Client: A methionine sits in the middle of this site, on a helix studded with arginines. The target is an archaeal protein, the transcription regulator TrmB C-terminal domain-containing protein.

Its sequence is: MVELFPTICGKNLNKQKKSIPDDYTDKNLVVITAFQRWHQELVDNMISNLEQLNVNDTHYIIEVPVVSQLSLLRRMRLDAIMRVGIRDYTIRERTVTVYTDKEEFKQKLGIKNEEEIHWFIVNTPTKSILARGSGVMSIDEITQFIS

The starting design, a minibinder of 63 residues, is: LSELFNSLSKEDQDYFYEVAAKVKAGTATEEEEDDFSDRFTAGMSDEEFVELLDEGEEWVKNQ

Backbone model:
Amino acid sequence: MVELFPTICGKNLNKQKKSIPDDYTDKNLVVITAFQRWHQELVDNMISNLEQLNVNDTHYIIEVPVVSQLSLLRRMRLDAIMRVGIRDYTIRERTVTVYTDKEEFKQKLGIKNEEEIHWFIVNTPTKSILARGSGVMSIDEITQFIS
Amino acid sequence: LSELFNSLSKEDQDYFYEVAAKVKAGTATEEEEDDFSDRFTAGMSDEEFVELLDEGEEWVKNQ
């Protein structure tokens, strides 16, 4: 059974609107969703593992902080707080914040809990999910996938 | 907050009143909200904006 990645819209930390996966066309895509502030270390570790194996040469890699709907001023405040904490343009570019109903988001993607990060490897031409999982992919797991 | 608003041009002030009314009524589009946000913060750094809103805020001081 082919599972498709739904269209998810957000704005990156360089204030650019993104439609996932539609805006990522020339390479396949790794999407890493995060639900807690302390997940950032896990996301960073996963990206480091992916980059160690040069997955970034063949895939776009994006981080998706998933945040409950907030009023306009509160979204503006949180966006600014995240930008203060993340100064690097490239890291800001790959960080796409999604303000949404978290229960709907989890249902659309089959995510079972907010205690772990959840990742998806997406064939961008077809939107099919090639692989998915939770937690930080180990070097061994990534090696097995790309081989 | 009012000092930030008063620094805006008359045209931007009129625009912000219009969008603020739509936001309060729940009729503002996502694009209108994004444009409001971009225009409202255009004259300050992220640090300045956070400090302005967080002045006196307990969570910034980690009470």

How do the two meet?

Consultant: That methionine is the target's Met76. Binder helices 3 and 4 cover it and its nonpolar neighbours Leu72, Ala80, Ile81 and Val84, while acidic binder residues pair with the surrounding lysines and arginines. All the structures and binding effects we discuss are computed, and none is measured. Each mutant is compared with the template, meaning the best design so far.

Client: What about F36Y? The binder's Phe36, in helix 3, rests against the target's Leu72 and Met76.

Consultant: That mutant is a poorer predicted binder. It cannot be placed reliably on the target, so its new contacts are unknown. The added hydroxyl may be costly to bury beside two nonpolar side chains.

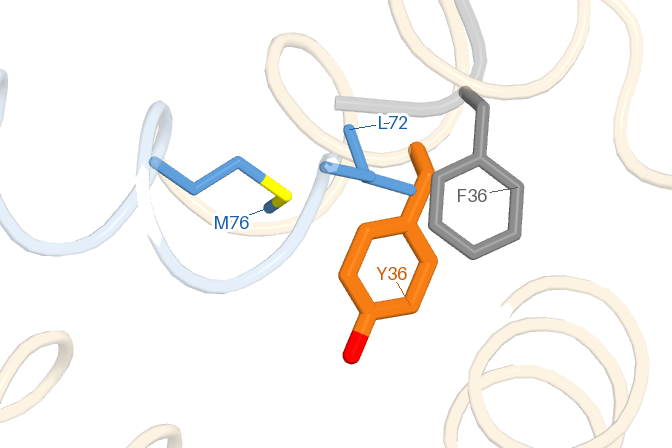
F36Y is shown with the old side chain in gray, the new one in orange, and the target's Leu72 and Met76 in blue. Here and below, any dashes link polar atoms that lie close in one sampled model; some don't hold up in repeat predictions, and the text doesn't count them.

Client: And T41W? Thr41, also in binder helix 3, only grazes the target's Lys15 and Met76.

Consultant: This gives a poorer predicted binder, again without a trustworthy pose. Light contact need not mean spare room, and tryptophan is plausibly too bulky here.

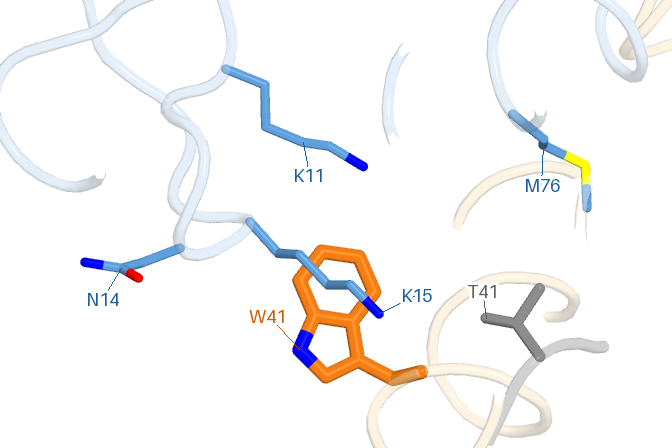
T41W is laid onto the template's pose, near the target's Lys11, Asn14, Lys15 and Met76.

Client: Glu33 in binder helix 3 touches the target's Leu72 and forms a salt bridge with Arg75. What does E33M do?

Consultant: It makes a far better predicted binder, which becomes the template. Met33 gives up the salt bridge and lies against both Leu72 and Met76. The pose shifts too: the binder's Ser37 gains a hydrogen bond and Asp38 a salt bridge to the target's Lys15, and the binder's Leu53 reaches Met76. Meanwhile the binder's Phe36 leaves Leu72 and its Phe40 leaves Met76. A flexible nonpolar chain probably suits this patch better than a charge, though the rearrangement may supply part of the gain.

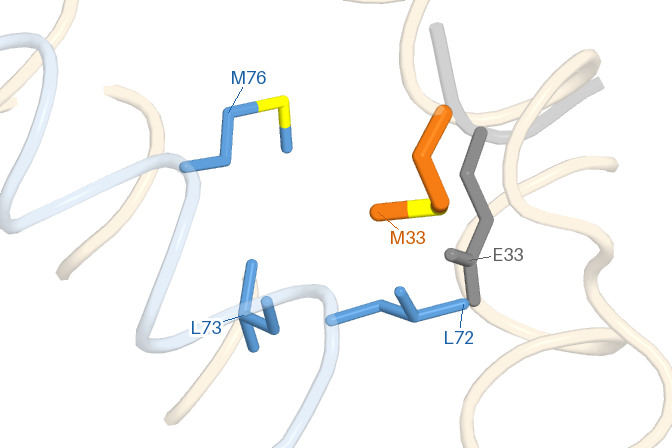
E33M is shown with the old binder laid onto the new pose, beside the target's Leu72, Leu73 and Met76.

Client: How does E30Y fare? The binder's Glu30, in helix 3, has only faint contact with the target's Lys17 and Leu72.

Consultant: The mutant is a far poorer predicted binder. Tyr30 leans on the target's Leu72 and Arg75 and hydrogen-bonds to the latter, so the new contacts do not explain the result. Removing an acid near a basic surface might contribute.

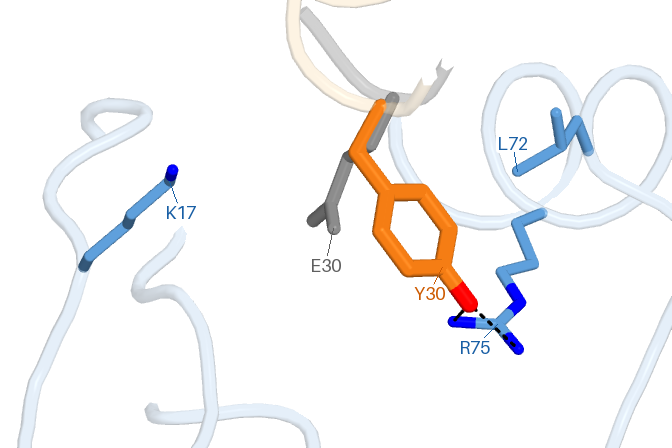
E30Y appears with the target's Lys17, Leu72 and Arg75.

Client: In binder helix 4, Asp46 lies against the target's Arg83 and forms salt bridges with it and Arg92. What happens with D46F?

Consultant: The result is a far poorer predicted binder, with no dependable placement on the target. A phenyl ring cannot balance the charge of two arginines, which is the likely cost.

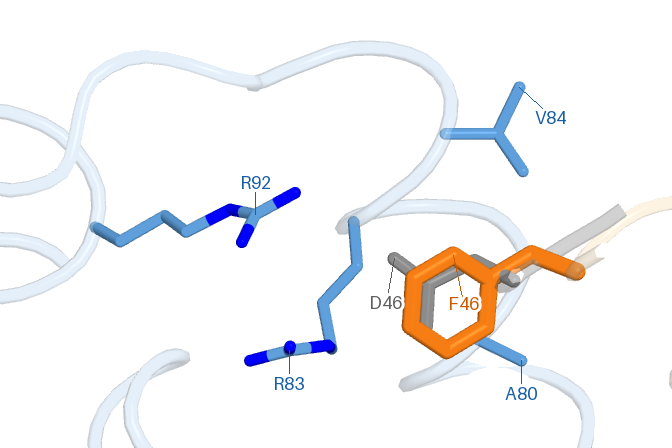
D46F is drawn among the target's Ala80, Arg83, Val84 and Arg92.

Client: What of S37T? Ser37, in binder helix 3, hydrogen-bonds to the target's Lys15 and touches Met76.

Consultant: As a predicted binder it is about equal, and the template keeps serine. Thr37 rests against Lys15 without the hydrogen bond or the Met76 contact, and the binder's Asp38 loses its salt bridge to Lys15. Either those interactions matter little or the new packing offsets them.

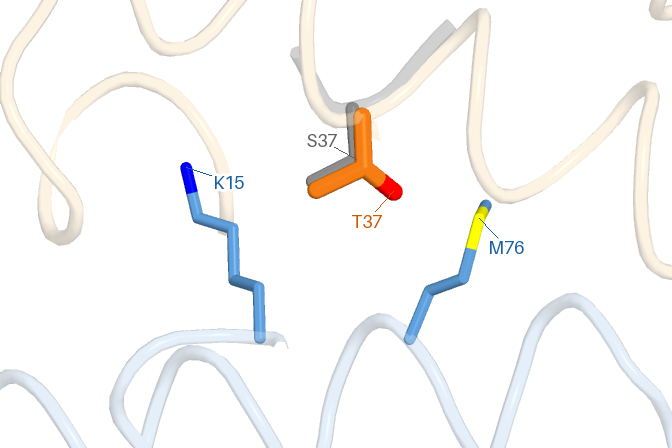
S37T is shown beside the target's Lys15 and Met76.

Client: Suppose the binder's Asp46, paired with the target's Arg83 and Arg92, takes the replacement D46Y.

Consultant: Then we have a far poorer predicted binder. Tyr46 still touches Arg83, but both salt bridges vanish. Elsewhere the binder's Glu30 pairs with the target's Lys11, while the binder's Thr41 loses a hydrogen bond to Lys15. Touching the arginine apparently cannot substitute for matching its charge.

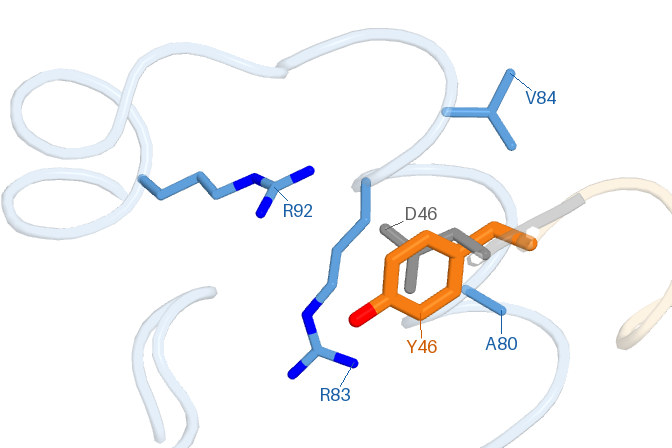
D46Y appears with the target's Ala80, Arg83, Val84 and Arg92.

Client: Leu53 in binder helix 4 sits against the target's Met76 and Arg77. How about L53M?

Consultant: It is a poorer predicted binder. Met53 keeps both contacts and adds the target's Leu73, and the binder's Glu30 pairs with Arg75. However, the binder's Met33 and Phe36 both come off Met76, and its Ser37 loses the hydrogen bond to Lys15. The longer chain seems to gain its own contact at the expense of helix 3.

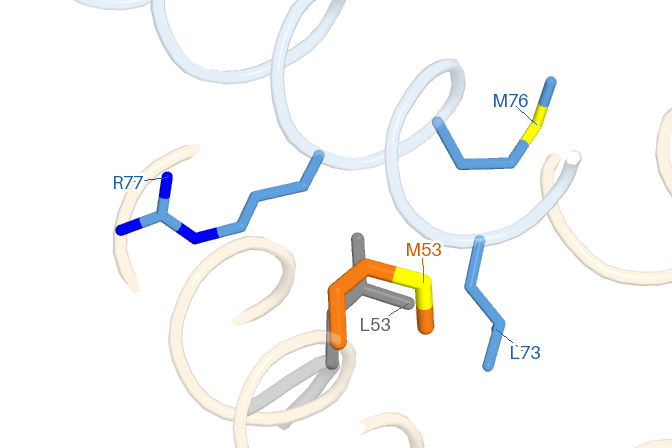
L53M is drawn with the target's Leu73, Met76 and Arg77.

Client: And E57D? The binder's Glu57, further along helix 4, touches the target's Leu73 and forms a salt bridge with Arg74.

Consultant: That replacement yields a poorer predicted binder. Asp57 hardly reaches either partner, and the bridge from the binder's Asp38 to the target's Lys15 also goes. The charge is unchanged, so the missing methylene, and the reach it provides, probably accounts for the loss.

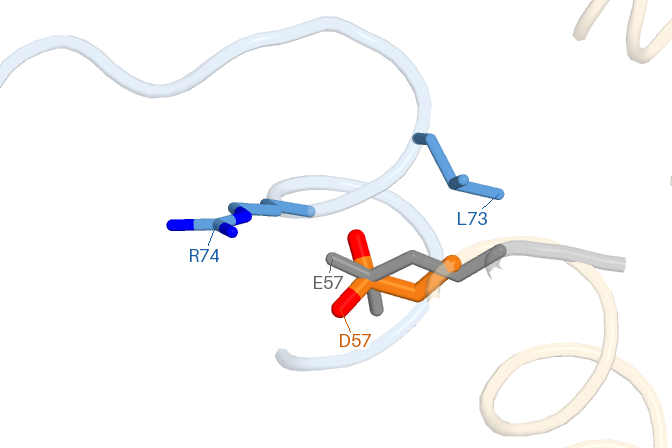
E57D is shown near the target's Leu73 and Arg74.

Client: Val50, in binder helix 4, nestles against the target's Ala80 and Ile81. What does V50F give?

Consultant: A far poorer predicted binder, whose position on the target is uncertain. Valine faces the target helix at close range, and an aromatic ring likely cannot fit without pushing the helices apart.

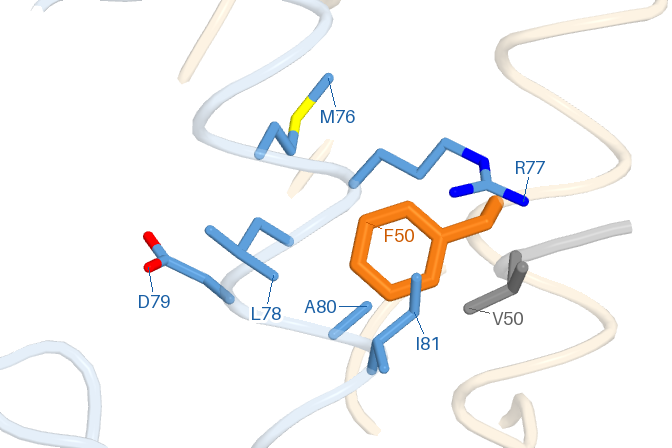
V50F is laid onto the template's pose, along the target's helix from Met76 to Ile81.

Client: What about D46V, at the binder aspartate that bridges to the target's Arg83 and Arg92?

Consultant: This too is a far poorer predicted binder, and no reliable pose emerges. Valine is much smaller than phenylalanine or tyrosine, so bulk alone is an unlikely explanation. All three replacements remove the negative charge, which points to the salt bridges.

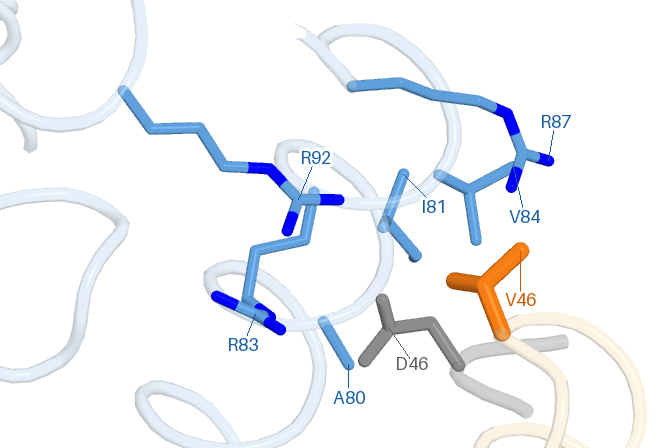
D46V is laid onto the template's pose, with target residues including Arg83, Val84, Arg87 and Arg92.

Client: In the template, Phe49 of helix 4 contacts the target's Met76. How does F49Y compare?

Consultant: It comes out as a poorer predicted binder. Tyr49 touches the target's Ala80 instead, and the binder's Ser37 also loses contact with Met76, although its Glu30 gains a bridge to Arg75. The hydroxyl may draw the ring away from the methionine.

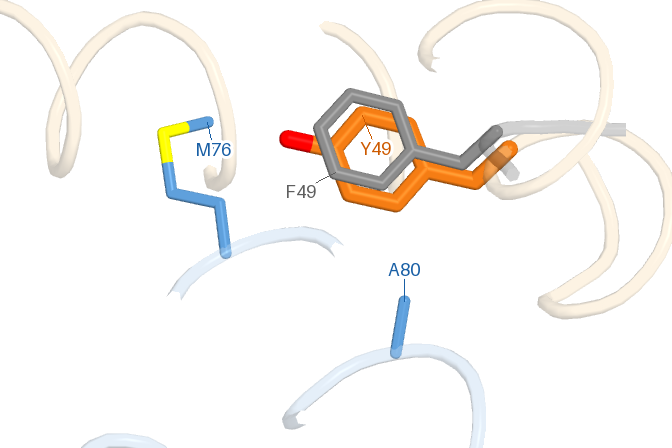
F49Y appears beside the target's Met76 and Ala80.

Client: Asp34 in binder helix 3 forms salt bridges with the target's Lys11 and Lys17. What follows from D34G?

Consultant: The mutant is a poorer predicted binder. Gly34 makes no lasting contact with the target. Losing both lysine partners is the probable cause, and glycine may also loosen the helix.

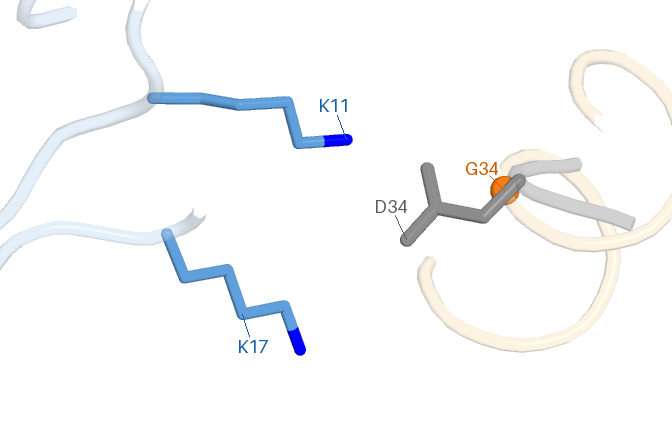
D34G is drawn with the target's Lys11 and Lys17.

Client: And E47K? The binder's Glu47, in helix 4, touches the target's Val84 and pairs with Arg87.

Consultant: It is a comparable predicted binder, so the template stays as it is. Lys47 loses the salt bridge and merely brushes Val84. Arg87 lies in a loop, and this pair may be too exposed or mobile to contribute much, since even reversing the charge is tolerated.

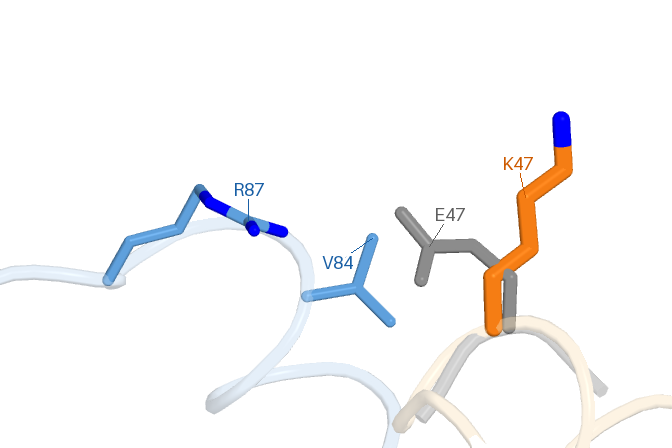
E47K is shown near the target's Val84 and Arg87.

Client: What does L53V do, where the binder's leucine meets the target's Met76 and Arg77?

Consultant: It produces a better predicted binder, and the template now carries L53V along with E33M. Val53 touches the same two residues, so the contacts alone do not explain the gain. Given the result with the longer methionine, a compact side chain may let the helices settle together more easily.

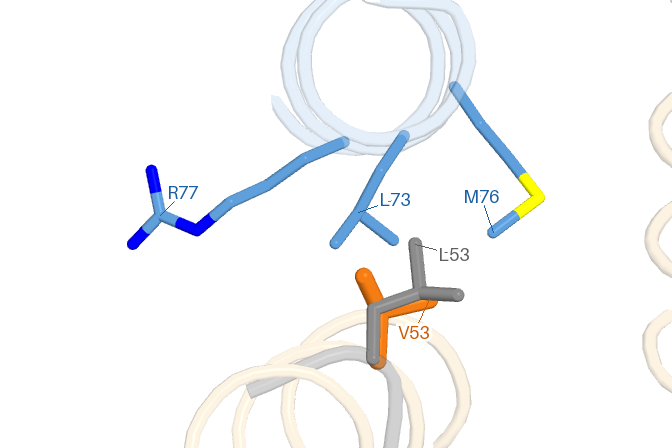
L53V appears with the target's Leu73, Met76 and Arg77.

Client: In that template, Ser37 still hydrogen-bonds to the target's Lys15 and touches Met76. What about S37E?

Consultant: This mutant is a better predicted binder and becomes the template. Glu37 lies along Lys15 and Met76 and forms salt bridges with the target's Lys11 and Arg83. It also comes close to the like-charged Asp79 of the target, and the binder's Asp46 loses a contact with Val84. The new bridges presumably outweigh those costs, with glutamate supplying a reach and charge that serine and threonine lack.

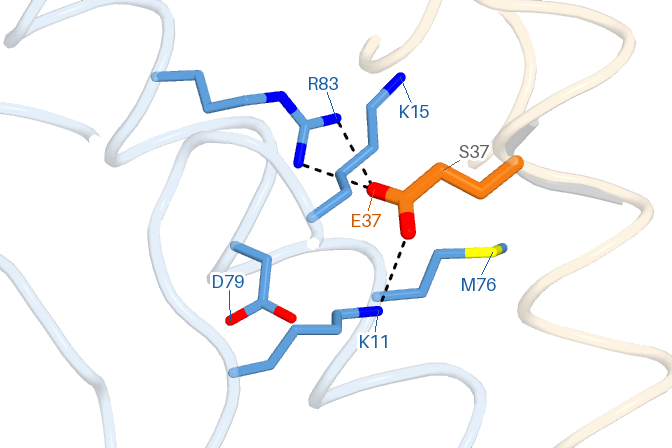
S37E is drawn among the target's Lys11, Lys15, Met76, Asp79 and Arg83.

Client: Which design is best overall?

Consultant: The one combining E33M, L53V and S37E, a far better predicted binder than the starting design, with a confidently modelled interface.

Its sequence is: LSELFNSLSKEDQDYFYEVAAKVKAGTATEEEMDDFEDRFTAGMSDEEFVELVDEGEEWVKNQ

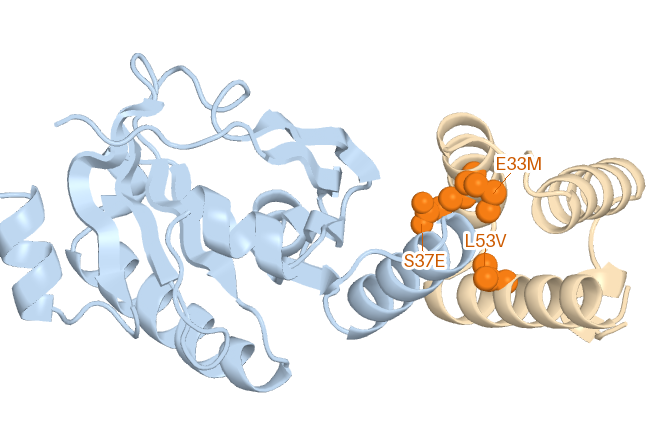
The whole final complex is shown with the target in pale blue, the binder in pale orange, and the side chains changed by E33M, S37E and L53V as orange spheres.

Client: So what does this target want from a binder?

Consultant: The predictions favor a close nonpolar fit around the target's Met76, bordered by acids. In the binder's core, that means methionine at 33, phenylalanine at 36 and 49, and compact valines at 50 and 53. Around it, they favor the binder's Asp46 facing Arg83 and Arg92, its Asp34 facing Lys11 and Lys17, and glutamates long enough to reach Lys11 and Arg83 from position 37 and Arg74 from position 57. The binder's Asp54 also pairs with Arg77, though no mutant tests it, while position 47 tolerates either charge.

They disfavor removing the acid at 46 or 34, shortening it at 57, adding hydroxyls to the two phenylalanines, lengthening the side chain at 53, and putting large aromatic rings at 30, 41 or 50.